Edits to a nanobody against a putative pterin-4-alpha-carbinolamine dehydratase

A lysine projects from a strand of the target, a putative pterin-4-alpha-carbinolamine dehydratase from Rhodospirillales, and meets both the framework and the CDR3 loop of the starting nanobody. CDR1 and CDR2 lie against a nearby target loop. All structures and outcomes here are computed predictions, untested by experiment.

Target: MAKLDTSTIEAALADLPGWTLAEDGLSIARSYKFRDFNAAFGFMGRVALMAEKMDHHPEWFNVYNKVDVTLTTHSDGGVTQKDIDLARFIEAIKS

Starting nanobody: QVQLVESGGGLAKPGGSLRLSCVATGTIFRLVSMGWYRQAPGKDRELVAEIFSRGMIEYADSVKGRFTISRDDAKNAVYLQMSDLKSEDTAVYYCNIQEAVVIRGRPRFADYWGQGTRVTVSS

Backbone model:
């Protein structure tokens, strides 16, 4: 899987409101806020099932009702189509 | 240190209008979004409208077509024009800024909140 250039990433992000490219260009990220921990954990559970099916997993951080999601492809040292694809699935999952 | 000052809340009648303002001061490392949330008594805080640093805008379904979010970069301000107000819009409205920060080499997000400005819509 080849690392995408910045213009390609930015074009993909036009359809992914709330997702941003990191300053170093090596990851994309979004923050989610939920009503409570139950809702946040349920979201993470659904994302985890999809991530396992895709064999591509997020870096993420959860405190109570907040989930910060970061996507990057470590083996390619940056953002690939896998990261874009997972971001799209995550947006489809959020209730 | 980012500080948010909100204004524009108050009492309105159904069908009326109010304009909320929020001015941000301080140093913002990397702005992700500015927006408005609200919390009615006994309910959870909910998104009303959000404008991202790249200009994309999201609205809650309940306010689409009635509320308009805008930004004035010269004043470092975000506004919420509320029209056709309904009793359901009664809430404390909070300005929010989201900033991307780096902790241990990884992107994280920090939120800054205003003190809230009360909007009451009643006949």
């Amino acid at each position: 899987m080849a690392k995408l250039d910045t213009s390609t990433i930015e074009a993909a992000l036009a359809d992914l409101p709330g997702w941003t490219l990191a300053e170093d260009g090596l990851s994309i990220a979004r923050s989610y806020k939920f009503r409570d921990f139950n809702a946040a954990f349920g979201f993470m559970g659904r994302v985890a099932l999809m991530a396992e099916k895709m064999d591509h997993h997020p870096e993420w951080f959860n405190v109570y009702n907040k989930v910060d999601v970061t996507l990057t492809t470590h083996s390619d040292g940056g953002v690939t189509q896998k990261d874009i694809d997972l971001a799209r699935f995550i947006e489809a999952i959020k209730s | 240190q980012v500080q948010l000052v909100e204004s524009g809340g108050g009492l309105a009648k159904p069908g009326g209008s109010l304009r909320l303002s929020c001015v941000a001061t301080g140093t913002i490392f990397r702005l992700v979004s500015m927006g408005w949330y609200r919390q009615a008594p006994g309910k959870d805080r909910e998104l009303v409208a959000e404008i991202f640093s790249r200009g994309m805008i999201e609205y809650a379904d309940s306010v689409k077509g009635r509320f308009t979010i805008s930004r004035d970069d010269a004043k470092n301000a975000v506004y919420l024009q509320m029209s056709d107000l309904k009793s359901e819009d009664t809430a404390v409205y909070y300005c929010n800024i989201q900033e991307a920060v780096v902790i241990r080499g990884r992107p994280r997000f920090a939120d800054y909140w205003g003190q809230g400005t009360r909007v009451t819509v009643s006949s």

Numbering is sequential along each chain and follows no antibody scheme. Edits are always in the binder, and each round modifies the running best, initially the starting design.

Round 1 combines R30K+F109Y+A110V. In CDR1, binder R30 hydrogen-bonds to target L21's backbone and rests against E23. In CDR3, F109 lies on target A29, R30, S31 and D68, while A110 grazes target K66. Predicted affinity falls sharply. No reliable binding geometry emerges, and the loss cannot be assigned to one edit.

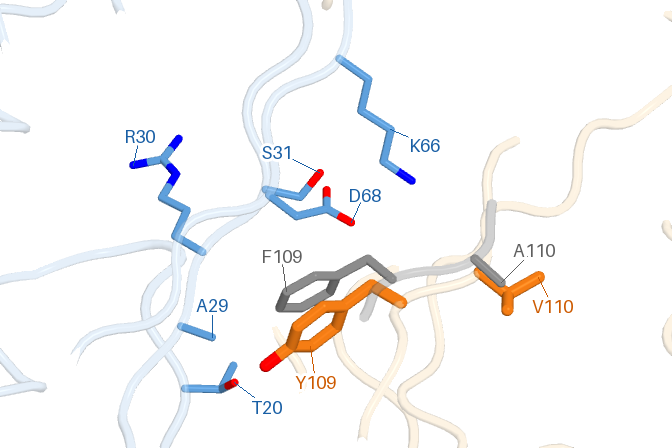
F109Y+A110V on the earlier pose near target A29, R30, S31 and K66, with old side chains gray, new ones orange and target residues blue. Here and below, any dashes link polar atoms that lie close in one sampled model; the text counts only contacts that most of the models share.

Round 2 makes Q98M at a CDR3 glutamine that brushes target S31 and K33. The edit is predicted to be severely damaging. The binder has no settled position, a loss that such slight contacts do not explain.

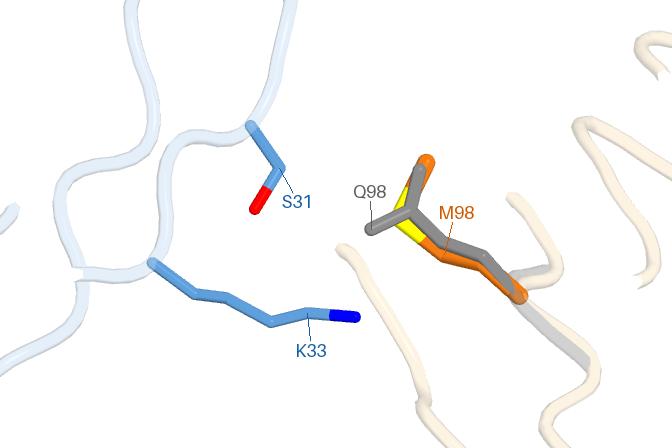
Q98M on the earlier pose, beside target S31 and K33.

Round 3 tries R30E+R106L+D111T. Binder R30 touches target L21 and E23, while in CDR3, R106 forms a salt bridge with target E59 and D111 with target K33 and K66. The variant is predicted to bind far worse and cannot be placed reliably. Losing those bridges and bringing an acid toward E23 may each contribute.

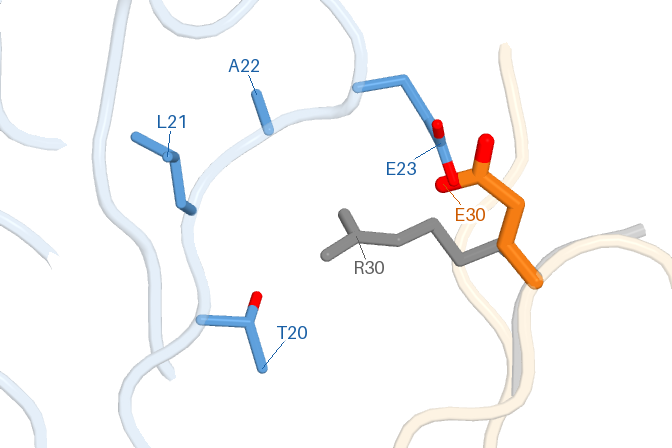
R30E on the earlier pose, beside target L21 and E23.

Round 4 introduces N96F at the base of CDR3, where the asparagine just reaches target K33. The predicted effect is strongly negative. No dependable complex results, perhaps because a ring crowds the space beside the lysine.

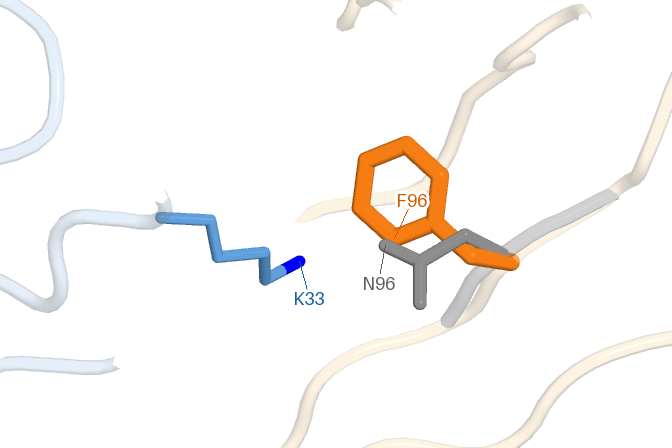
N96F on the earlier pose, near target K33.

Round 5 tests F109Y alone. Besides covering the target strand at A29 to S31, F109 makes backbone hydrogen bonds with target K66 and D68. The edit is predicted to diminish binding greatly, leaving the pose uncertain. One added hydroxyl is enough, suggesting that this spot disfavors a polar group.

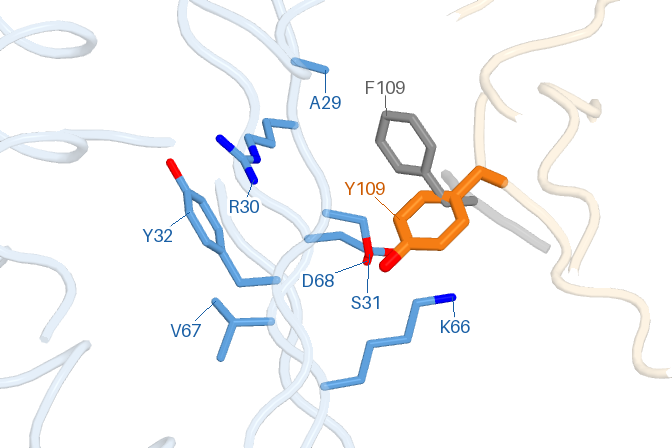
F109Y on the earlier pose, among target A29, R30, S31, K66 and D68.

Round 6 isolates R106L, replacing the arginine paired with target E59. Predicted affinity falls steeply, and no credible arrangement remains. Leucine cannot pair with a carboxylate, so the salt bridge is probably important.

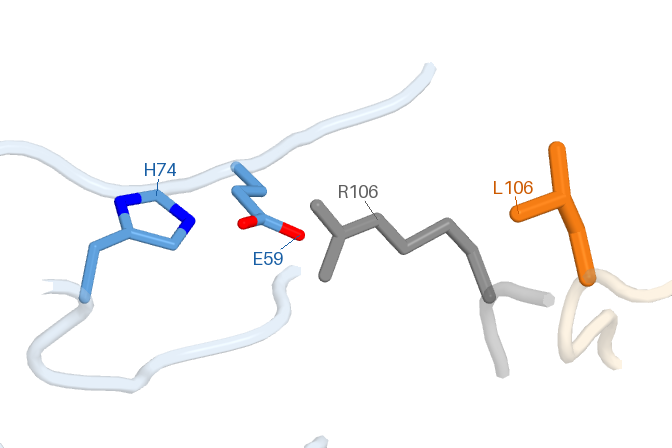
R106L on the earlier pose, near target E59 and H74.

Round 7 makes P107I at a CDR3 proline resting on target T70. The edit is predicted to be advantageous and enters the running best. Isoleucine sits against target T20, A22 and A29, whose methyl groups probably suit a branched nonpolar side chain. Binder R30 shifts its packing from target E23 to T20, while binder Y37 loses a hydrogen bond to target K33 and binder R108 leaves target F61.

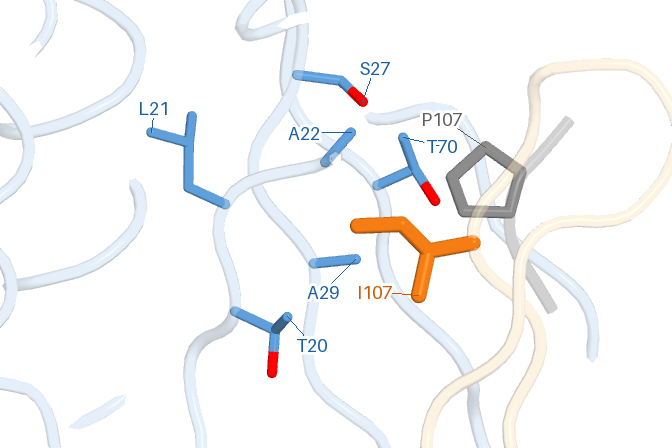
P107I among target T20, A22, A29 and T70.

Round 8 applies R54Q+V102D+I107P. In CDR2, R54 pairs with target E10 and hydrogen-bonds to target W19's backbone. V102 in CDR3 has no lasting contact, and I107 covers target T20, A22 and A29. The predicted effect is heavily negative, with no trustworthy pose. Restoring proline presumably undoes the previous gain, but the edits are not separated.

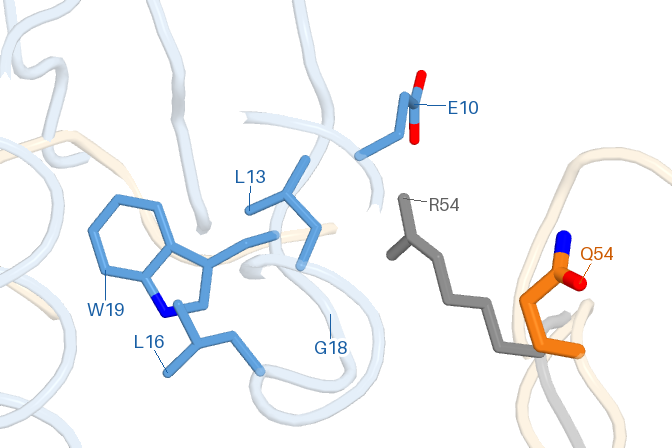
R54Q on the earlier pose, near target E10, L13 and W19.

Round 9 tests Q98S, shortening the glutamine that skims target S31 and K33. The variant is predicted to bind much worse. Its placement is unresolved, and the sparse original contacts again offer no explanation.

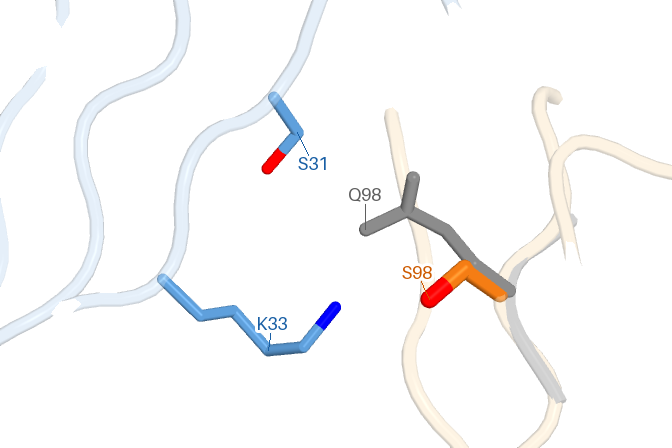
Q98S on the earlier pose, beside target S31 and K33.

Round 10 joins Q98M+I107P+A110L. Q98 lightly touches target S31 and K33, A110 grazes target K66, and I107 occupies the patch around target A22. The set is predicted to be very damaging and yields no clear complex. It includes two changes already disfavored, so it says little about A110L.

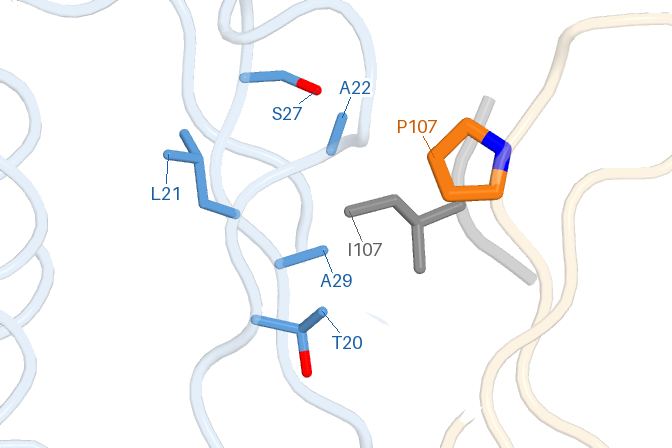
I107P on the earlier pose, near target T20, A22 and A29.

Round 11 brings M56F+G105A+D111N. M56 in CDR2 leans on target P17, G105 in CDR3 has no regular partner, and D111 bridges target K33 and K66. Predicted affinity falls a long way, and the pose becomes doubtful. Removing the charge between two lysines is a plausible cause, though not an isolated one.

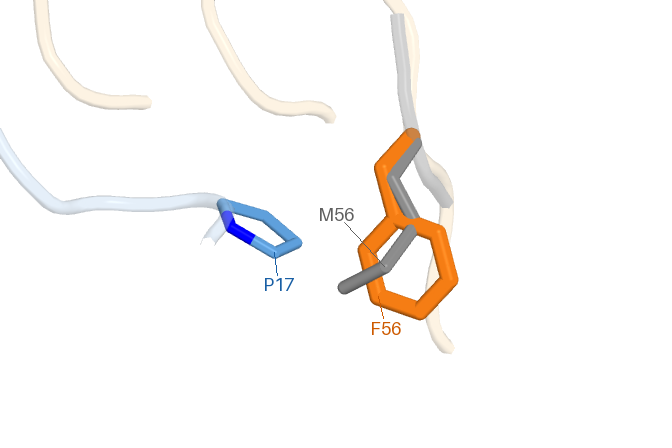
M56F on the earlier pose, beside target P17.

Round 12 makes I107M at the residue covering target T20, A22 and A29. This is predicted to diminish binding severely, with no secure placement. Nonpolar character alone seems insufficient, and flexible, unbranched methionine may fit the patch poorly.

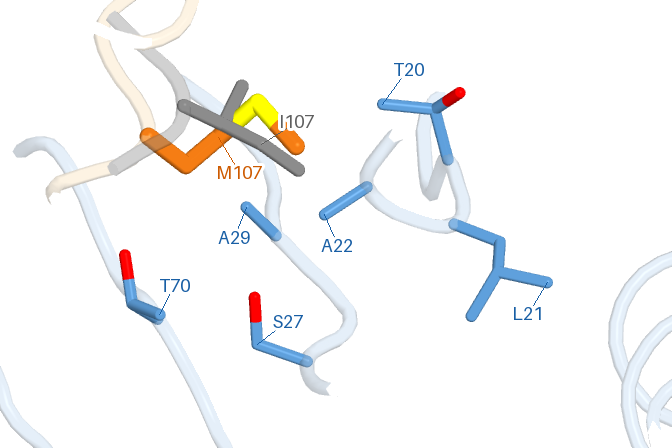
I107M near target T20, A22 and A29.

Round 13 introduces V102E where valine makes no persistent target contact. The edit is predicted to boost binding and is carried forward. Glutamate lies against target A22 and E23 and hydrogen-bonds to the E23 backbone. These new contacts apparently outweigh the repulsion between the two acids.

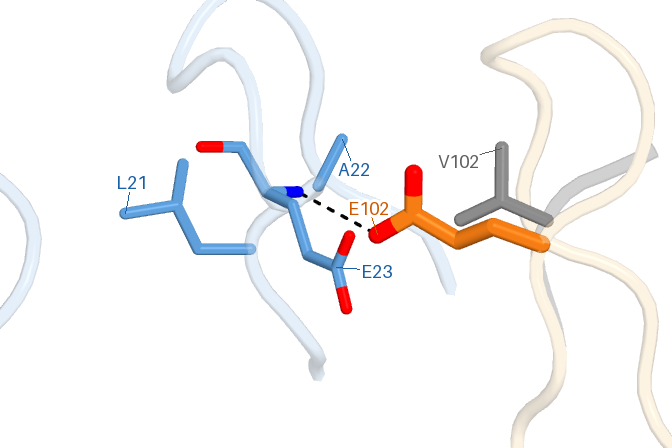
V102E beside target L21, A22 and E23.

Round 14 combines F52Y+R54N+Q98M. F52 in CDR2 rests on target P17, G18 and R30, R54 contacts target E10, L13 and W19, and Q98 brushes target S31 and K33. The variant is predicted to bind better and becomes the running best. Y52 keeps the ring contacts and adds a hydrogen bond to target R30. N54 trades the E10 salt bridge for hydrogen bonds to the backbone of target L13, A14 and L16, around a helix end where a short amide can plausibly satisfy exposed groups. M98 settles against target S31, and binder M56 gains target L16. No edit can be credited alone, and the damage predicted for Q98M in round 2 suggests that its effect depends on context.

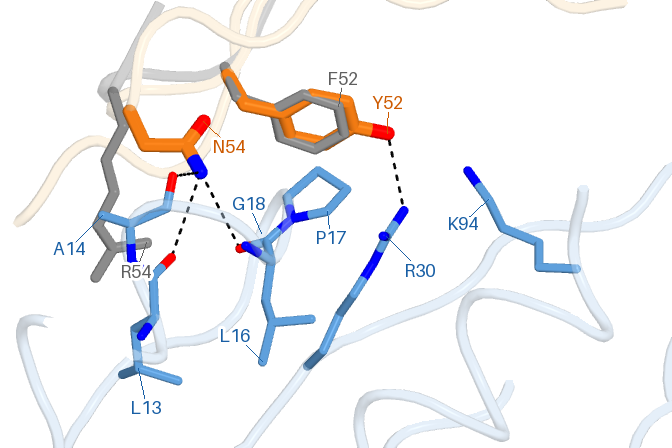
R54N+F52Y near target L13, A14, L16, P17 and R30.

Round 15 tests M56L, where methionine lies along target D15, L16 and P17. The edit is predicted to be tolerated, without gain, and M56 stays. Leucine keeps the same contacts, so either medium-sized nonpolar residue seems adequate.

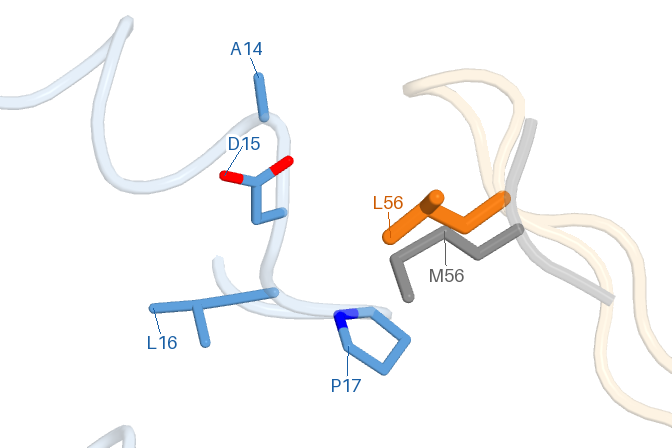
M56L beside target D15, L16 and P17.

Round 16 makes R104G at a CDR3 arginine with no consistent target partner. Predicted affinity is about unchanged, and the running best stands. Glycine also finds no partner, suggesting that this side chain contributes little.

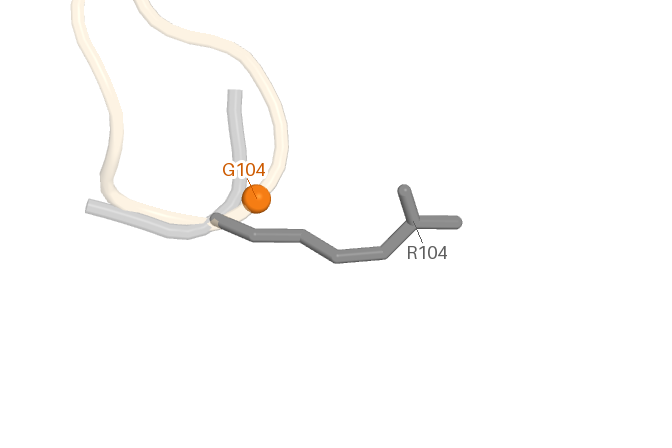
R104G, with no target residue close enough to draw.

Round 17 tries N96R+E102Q+I107L. N96 just reaches target K33, E102 engages target A22 and E23, and I107 covers target T20, A22 and A29. The predicted effect is strongly negative. Q102 and L107 keep those contacts, but R96 finds no stable partner, binder Y37 loses its packing on target K33, and binder N54 loses its bond to target L16. Arginine may disturb the area around the lysine, although any of the edits could contribute.

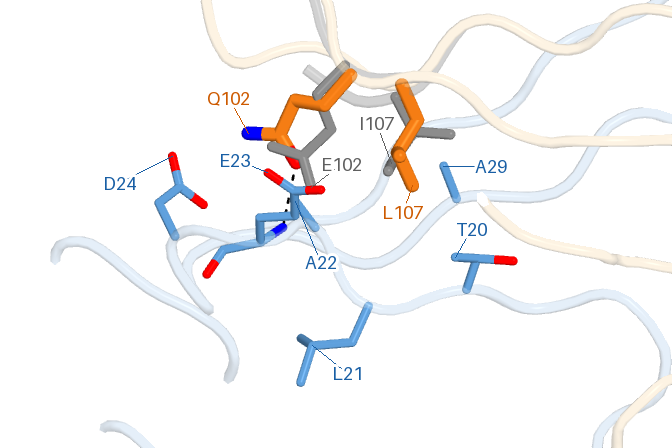
I107L+E102Q near target T20, A22, E23 and A29.

Round 18 makes I107V, trimming the side chain on target T20, A22 and A29. The predicted effect is neutral, so I107 is retained. Valine holds the same contacts, while binder R106 gains target S27 and binder F109 gains target T20. Branching next to the backbone, shared by valine and isoleucine, may be what suits this position.

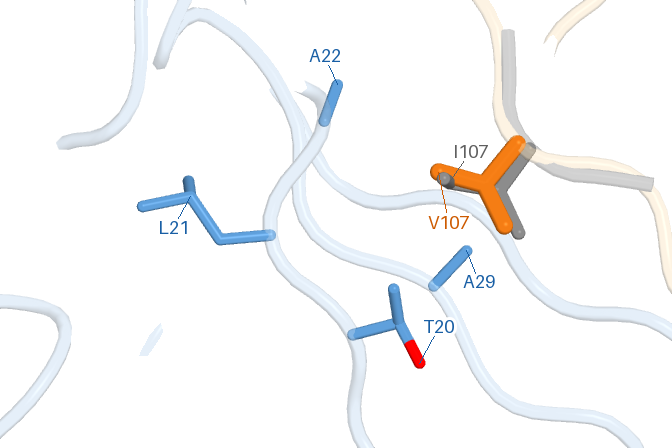
I107V among target T20, A22 and A29.

Round 19 introduces F109D, replacing the ring on target A29, R30 and S31 at a residue whose backbone bonds to target K66. The variant is predicted to bind far worse and has no convincing pose. As with tyrosine, polarity seems unwelcome here, and aspartate also gives up the ring's packing.

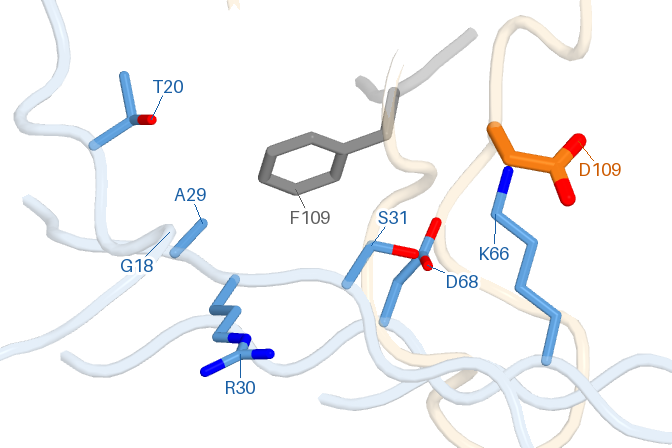
F109D on the earlier pose, near target A29, R30, S31 and K66.

The overall best comes from round 14 and carries F52Y+R54N+Q98M+V102E+P107I. It is predicted to bind far better than the start, with a confidently modelled interface.

Final nanobody: QVQLVESGGGLAKPGGSLRLSCVATGTIFRLVSMGWYRQAPGKDRELVAEIYSNGMIEYADSVKGRFTISRDDAKNAVYLQMSDLKSEDTAVYYCNIMEAVEIRGRIRFADYWGQGTRVTVSS

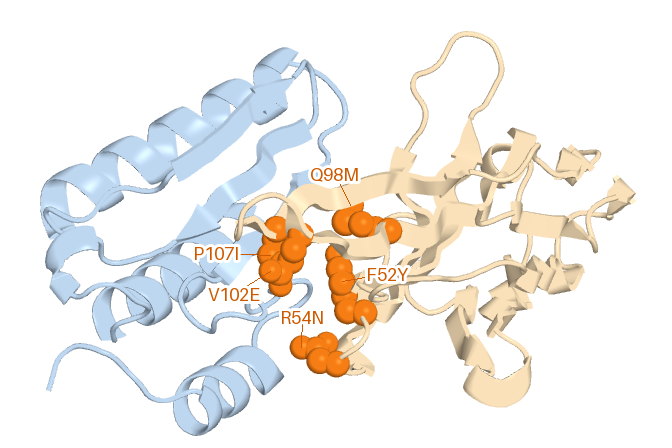
The final complex, with the target pale blue, the binder pale orange and side chains differing from the start as orange spheres.

The predictions favor a CDR3 with phenylalanine at 109 on target A29 to S31, isoleucine or valine at 107 on target T20, A22 and A29, arginine at 106 facing target E59, and glutamate at 102 reaching the backbone of target E23. Binder D111 pairs with target K33 and K66, and binder R30 bonds to target L21's backbone, though neither is tested alone. In CDR2, Y52 and N54 supply hydrogen bonds and are favored as a set with CDR3's M98, while methionine or leucine at 56 covers target D15 to P17. The predictions argue against tyrosine or aspartate at 109, methionine or proline at 107, leucine at 106, phenylalanine at 96, and changing Q98 on its own.